Student: What are we starting with?

Tutor: A nanobody and its target, an ANTAR domain-containing protein from Mycobacterium mantenii. Nothing here has been made or tested; structures and binding effects alike are predicted.

Student: The target sequence is: MVDDRTLGSLSLYASDPGALDDTARNLAQLVATHAALAIGDAERTTRLRQAMTNRDVIGQAKGILIERHRITADEAHDLLVRASKQINRKVVDLAQDLAATGQVVIP

The starting nanobody, numbered sequentially, is: QVQLVESGGGLVQPGGRLRLSCAASGFTSSIYKMQWYRQSPGTERELVAAIHIDIGYTDYGDSVKGRFTISRDNAKTTVYLEMNSLKPEDTATYYCSALDKRGRYWGRGTQVTVSS

In silico complex, binder last:
């Protein structure tokens, strides 16, 4: 069953069957274009928010390491990267464990 | 009272293996790093291996890399040193060390002797 409210507004425009087909096709293309643009904008916004969240948690983890080990921010970042490679876990995941619990859980 | 107790030392032939243990007790704050050091008579104490408890990173002295492995018991504040392919030059007193927010602590040491 199709909801005729959506289709009914389209059927009011023409008495020529060919013109109705072209109008409906043009309208569908316009709606599809707007939907594609909206999806693209939403995807970009999601990627930016995720990147900002990751940067924040890595900064928190670096702050913990700087204080504990009496090292610089660059040294703390290097330590996270070296640990990430050795344990085979992403830097952001190690940082999340450290920020949340104060240590990384090794499986 | 804070204690670090090493065990597992002894006499072993060249090419042999030993496992050292270090049990930590009495700490009131979280230990974030544990290490093994060794010292032979007439030499300075040298770092053998380290484990960063907080981030899980391990590191080794050049002379033992590939032969020794540091690990820990997830349920306890105990670290191990697996020593393989032992050489006479590995003969030393082995010391456990731990760091927390208050500073560094040392164990009494355990003797490892590699001789035929």
């Amino acid at each position: 069953m199709v909801d005729d409210r959506t289709l009914g507004s389209l059927s009011l425009y023409a008495s020529d069957p060919g013109a109705l087909d072209d109008t409906a096709r043009n309208l569908a293309q316009l709606v599809a274009t707007h939907a594609a643009l909206a999806i693209g904008d939403a995807e970009r916004t999601t990627r930016l928010r995720q990147a900002m969240t990751n940067r924040d948690v890595i900064g928190q983890a670096k702050g913990i390491l700087i204080e504990r080990h009496r090292i610089t921010a660059d040294e703390a970042h290097d330590l996270l990267v070296r640990a990430s490679k050795q344990i085979n876990r992403k830097v952001v995941d190690l940082a999340q464990d450290l920020a949340a619990t104060g240590q990384v859980v090794i499986p | 009272q804070v204690q670090l107790v090493e065990s597992g030392g002894g006499l072993v032939q060249p090419g042999g293996r030993l496992r050292l243990s270090c049990a930590a007790s009495g700490f009131t704050s979280s230990i974030y790093k544990m290490q093994w050091y060794r010292q032979s008579p007439g030499t300075e104490r040298e770092l053998v291996a380290a484990i960063h408890i907080d981030i899980g990173y391990t590191d080794y002295g050049d002379s033992v890399k590939g032969r020794f492995t540091i690990s820990r018991d997830n349920a306890k504040t105990t670290v191990y040193l697996e020593m393989n392919s032992l050489k006479p030059e590995d003969t030393a007193t082995y010391y456990c060390s731990a760091l927390d927010k208050r500073g560094r602590y040392w164990g009494r040491g355990t003797q490892v002797t590699v001789s035929s």

How does it sit?

Tutor: Mainly through CDR2. Its Asp54 pairs with target Arg68, while its Ile55 and Tyr57 lie against a helical surface around target Leu79.

Student: First comes Y32L+G56S+T58L. Binder Tyr32 in CDR1 contacts target Arg68 and His69; in CDR2, Gly56 grazes target Gln86, Ile87 and Ile106, and Thr58 hydrogen-bonds to Gln86. Is binding more or less avid afterwards?

Tutor: More avid, the prediction says, so this becomes the incumbent. Ser56 hydrogen-bonds to the target's Val104 backbone and touches Ile106. Leu58 keeps a backbone bond to Gln86, and Leu32 retains only Arg68. Serine's new bond may help, but no substitution is isolated.

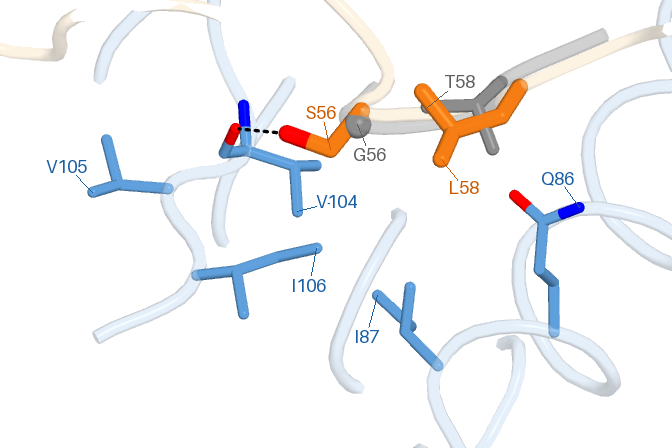
G56S+T58L near target Gln86, Val104 and Ile106, with old side chains gray, new ones orange and target residues blue. In every panel, a dashed line is a polar contact in that particular model; the discussion ignores those that don't recur across predictions.

Student: In L32Y+I55K+Y57F, binder Leu32 starts against target Arg68, Ile55 against Leu79, and Tyr57 against Leu79, Arg82, Ala83 and Gln86. I claim this variant beats the incumbent. Agree?

Tutor: Disagree; it is predicted to bind far worse, with no reliable placement. Burying lysine's charge among leucines is a plausible cause.

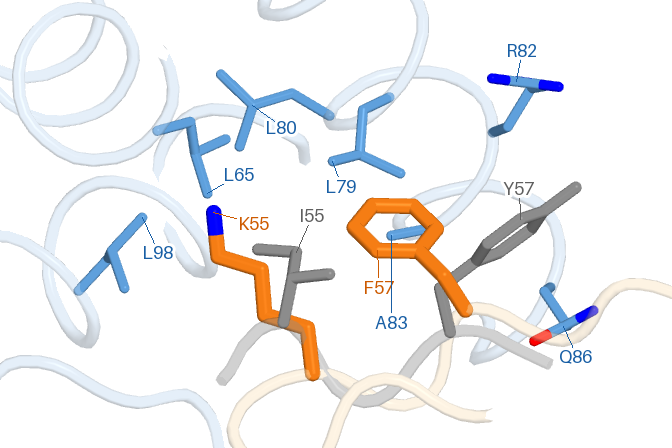
Y57F+I55K near target Leu65, Leu79 and Arg82, overlaid on the earlier pose.

Student: Would you expect I55V alone, shortening the binder's side chain on target Leu79, to destabilise the complex?

Tutor: Yes, it is likely destabilised. Val55 touches target Leu65 and Leu79, and binder His52 now meets Leu79, so the contacts don't explain the loss. Perhaps valine fills the hydrophobic space less well.

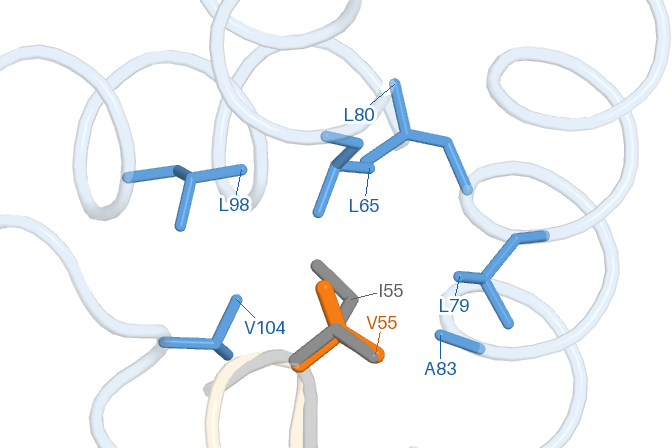
I55V near target Leu65, Leu79 and Leu98.

Student: L32T+I55V+Y57H changes the binder residues on target Arg68, Leu79 and the Leu79–Gln86 stretch. Is it likely to strengthen binding?

Tutor: No, it is predicted to weaken it greatly, leaving the pose uncertain. The drop exceeds valine's alone, so the polar replacements at 32 or 57 probably contribute.

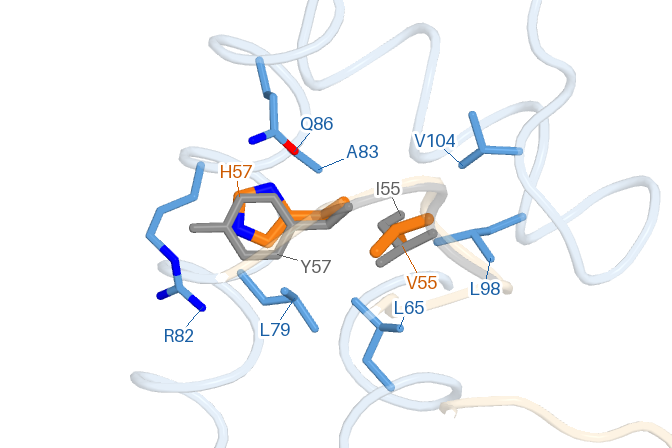
Y57H+I55V near target Leu79, Arg82 and Ala83.

Student: Binder Ser56 bonds to target Val104 and touches Ile106. What does S56T do to the interaction?

Tutor: It loosens it sharply in the model, and no dependable pose emerges. Threonine keeps the hydroxyl, so I suspect its branch, right beside the backbone, crowds the site or strains the loop.

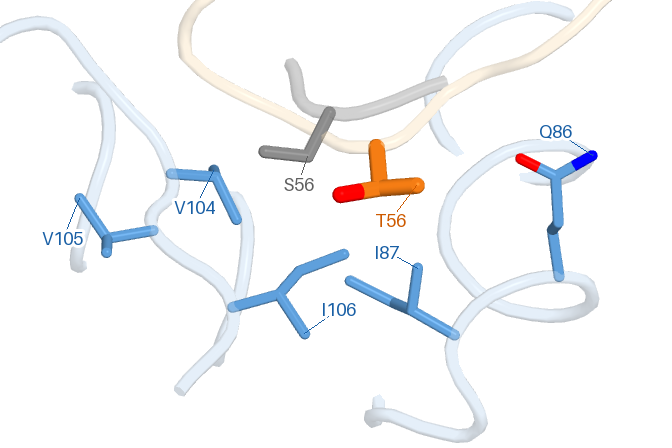
S56T near target Val104 and Ile106, overlaid on the earlier pose.

Student: Binder Leu58 rests on target Gln86 and bonds to it through the backbone. After L58Q, is binding more or less avid?

Tutor: Much less avid, by prediction, with no trustworthy pose. Glutamine could make the same backbone bond, so the reason is unclear; lost nonpolar packing may matter.

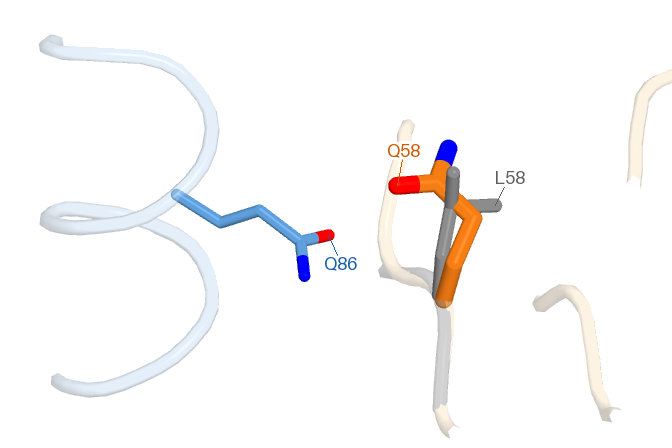
L58Q near target Gln86, overlaid on the earlier pose.

Student: With L32P+I53E+L58A, we replace the binder leucines on target Arg68 and Gln86, plus Ile53, which grazes Val104. My claim is a better binder. Agree?

Tutor: Disagree; computed binding is far worse and the placement uncertain. Proline may distort CDR1, glutamate adds charge and alanine removes packing, but their effects can't be separated.

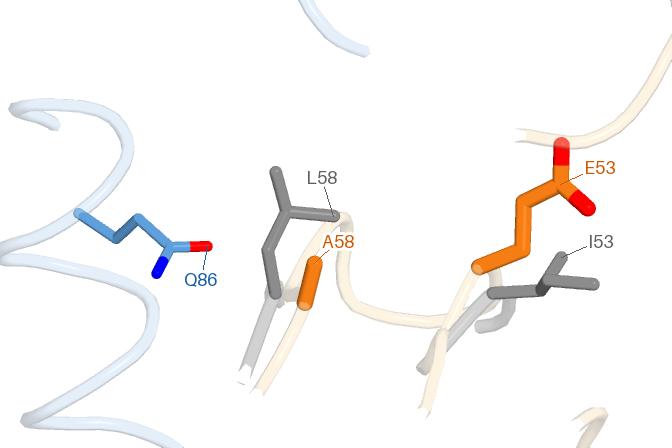
L58A+I53E with target Gln86.

Student: Binder Tyr57 spans target Leu79, Arg82, Ala83 and Gln86. Would Y57I destabilise the complex?

Tutor: Yes, that is the prediction, and the pose becomes doubtful. Isoleucine is hydrophobic, but its early branch may fit this helix face poorly.

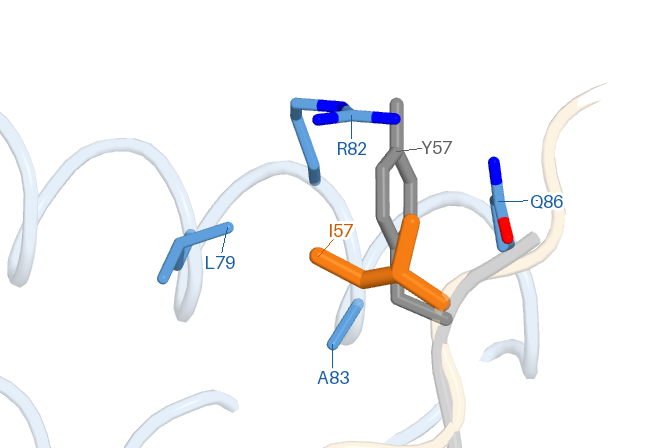
Y57I near target Leu79, Arg82, Ala83 and Gln86.

Student: Is L58I, at the binder position on target Gln86, likely to strengthen binding?

Tutor: No, it is predicted to be about neutral, so the incumbent stays. Ile58 keeps the backbone bond but loses the packing on Gln86, suggesting that this packing is dispensable. Glutamine's result remains unexplained.

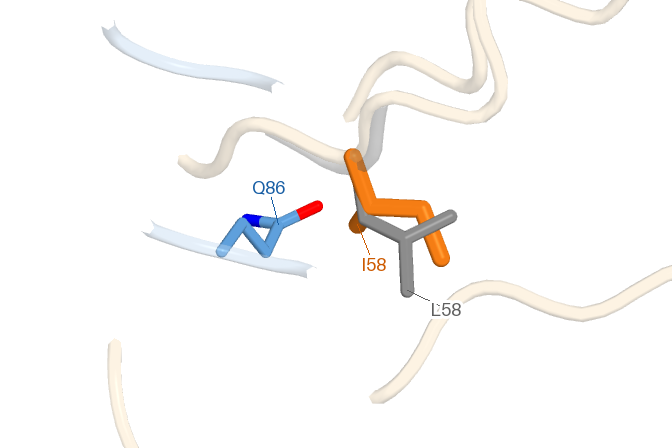
L58I near target Gln86.

Student: Say what Y57R does, replacing the binder's ring along target Leu79 to Gln86.

Tutor: It greatly loosens the modelled interaction, with no credible pose. A positive charge would plausibly repel target Arg82 and suit Leu79 and Ala83 poorly.

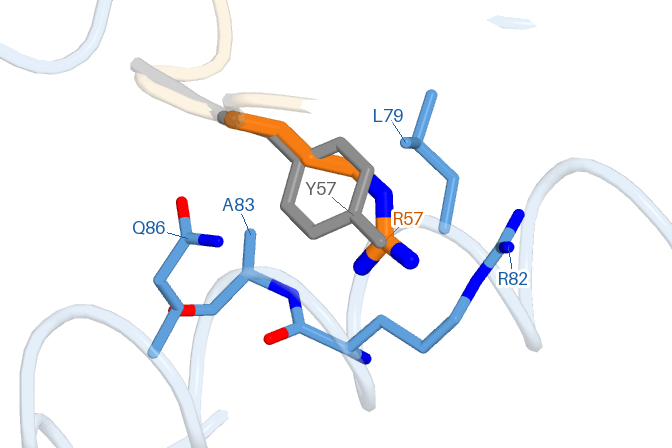
Y57R near target Leu79, Arg82 and Ala83, overlaid on the earlier pose.

Student: Binder Asp54 forms a salt bridge with target Arg68, a hydrogen bond to His69 and a backbone bond with Val104. Is binding more or less avid after D54Y?

Tutor: Far less avid, the model says, and it cannot place the binder reliably. Tyrosine lacks the charge and probably crowds this polar junction.

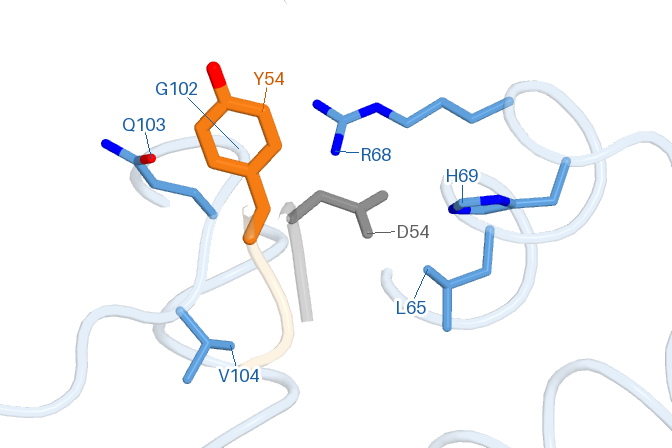
D54Y near target Arg68, His69 and Val104, overlaid on the earlier pose.

Student: Consider L32W+S56N+Y57L. Binder Leu32 touches target Arg68, Ser56 meets Val104 and Ile106, and Tyr57 covers Leu79 to Gln86. I claim it beats the incumbent. Agree?

Tutor: Agree; it is predicted to bind far better and becomes the incumbent. Trp32 lies on Arg68, Asn56 on Ile106, and Leu57 keeps tyrosine's partners. Elsewhere, binder Lys33 reaches target His69, Ile55 reaches Val104, and Asp59 forms a salt bridge with Arg82. The loop may seat more closely, though no single substitution can take the credit.

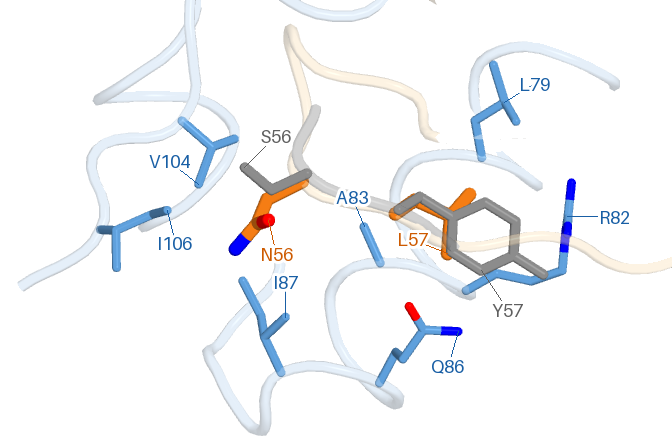
Y57L+S56N near target Leu79, Arg82 and Ile106.

Student: Binder His52, in CDR2, only brushes target His69 and Leu79. Would H52Y destabilise the complex?

Tutor: No, it is likely stabilised, and this is the new incumbent. Tyr52 packs against both residues, presumably because its larger ring fills a gap.

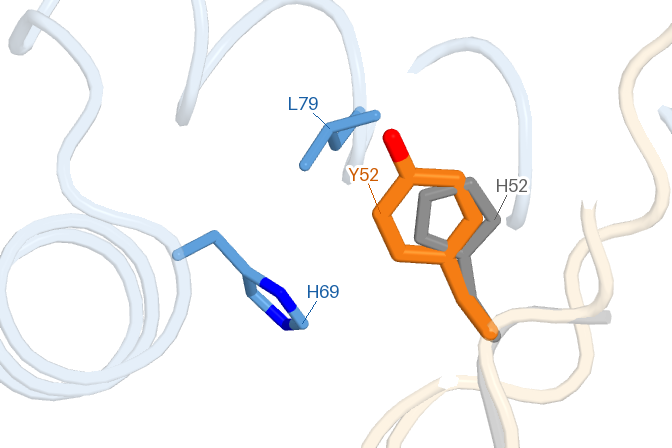
H52Y near target His69 and Leu79.

Student: Y52F+D54N+D59F alters that binder tyrosine and the aspartates paired with target Arg68 and Arg82. Is it likely to strengthen binding?

Tutor: No, predicted binding is much weaker, without a settled pose. Removing both salt bridges is the likeliest reason, though the missing hydroxyl could contribute.

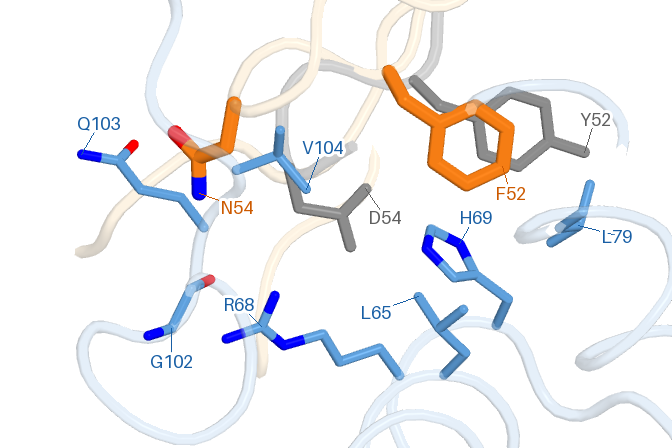
D54N+Y52F near target Arg68, His69 and Leu79, overlaid on the earlier pose.

Student: Binder Lys33 touches target His69, Asp54 pairs with Arg68, and Asn56 now bonds to Val104's backbone besides touching Ile106. What does K33Q+D54N+N56L do?

Tutor: It greatly loosens the predicted interaction. Gln33 scarcely reaches His69. Asn54 keeps the hydrogen bonds but loses the salt bridge, while Leu56 trades its hydrogen bond for packing on target Ile87 and Val104. That packing apparently cannot repay the combined losses.

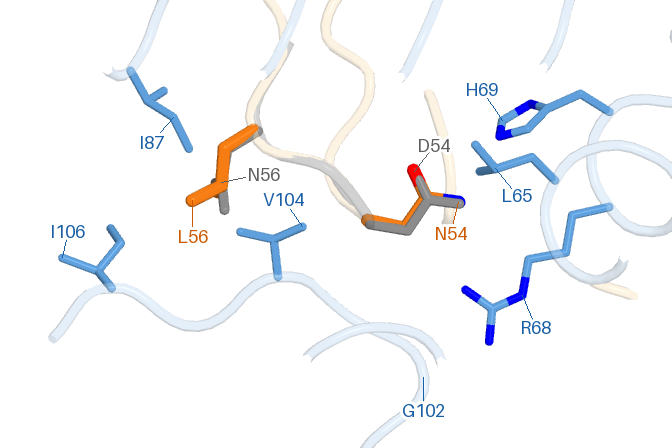
D54N+N56L near target Arg68, Val104 and Ile106.

Student: Take I55L+L57V+L99Y. Binder Ile55 contacts target Leu65, Leu79, Ala83, Leu98 and Val104; Leu57 contacts Leu79, Arg82 and Ala83; and Leu99, in CDR3, touches His69. More or less avid?

Tutor: Far less avid, as modelled. Leu55 keeps only Leu65 and Leu79, Val57 only Ala83, and Tyr99 leaves His69 to skim Arg68. All three lose packing, suggesting that shape matters alongside hydrophobicity.

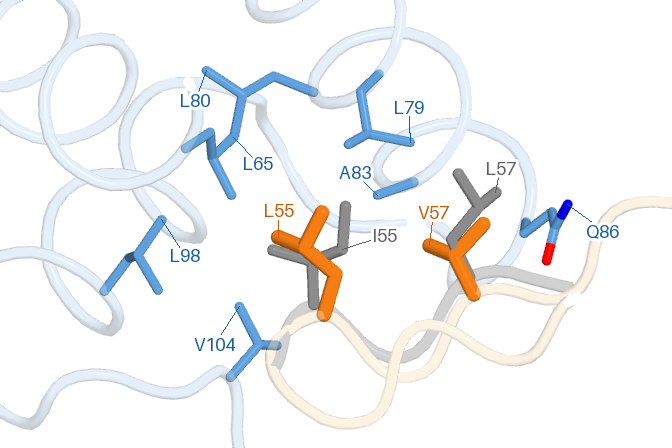
I55L+L57V near target Leu65, Leu79 and Ala83.

Student: Which design is best overall?

Tutor: The one carrying Y32W+H52Y+G56N+Y57L+T58L. It has a confidently modelled interface and is predicted to bind far better than the start.

Its sequence is: QVQLVESGGGLVQPGGRLRLSCAASGFTSSIWKMQWYRQSPGTERELVAAIYIDINLLDYGDSVKGRFTISRDNAKTTVYLEMNSLKPEDTATYYCSALDKRGRYWGRGTQVTVSS

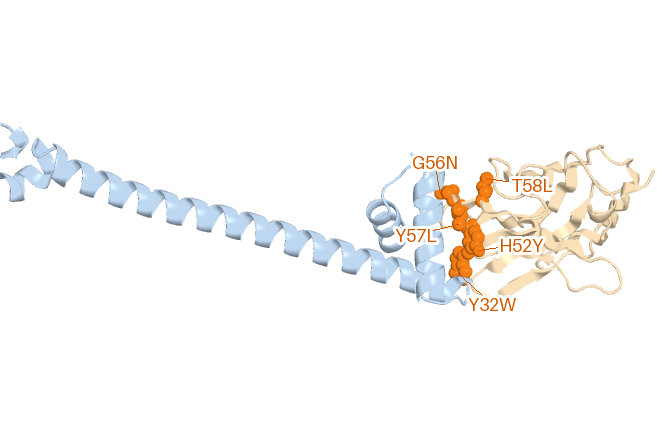
The final complex, with the target pale blue, the binder pale orange and side chains differing from the start as orange spheres.

Student: So what does this target want?

Tutor: The predictions favor a CDR2 with closely fitted hydrophobic residues flanked by acids. Binder Ile55 fills the patch around target Leu65, Leu79 and Leu98, Leu57 lies along the adjoining helix, and Tyr52 spans His69 and Leu79. Asp54 and Asp59 pair with target Arg68 and Arg82.

Binder position 56 suits serine or asparagine, which can bond to the target's Val104 backbone. Position 58 takes leucine or isoleucine, with its backbone bonded to target Gln86. Trp32 covers target Arg68, and Lys33 and Leu99 touch His69, though their separate contributions are unknown.

The predictions argue against valine at 55, threonine at 56, isoleucine or arginine at 57, glutamine at 58, and giving up the acid at 54.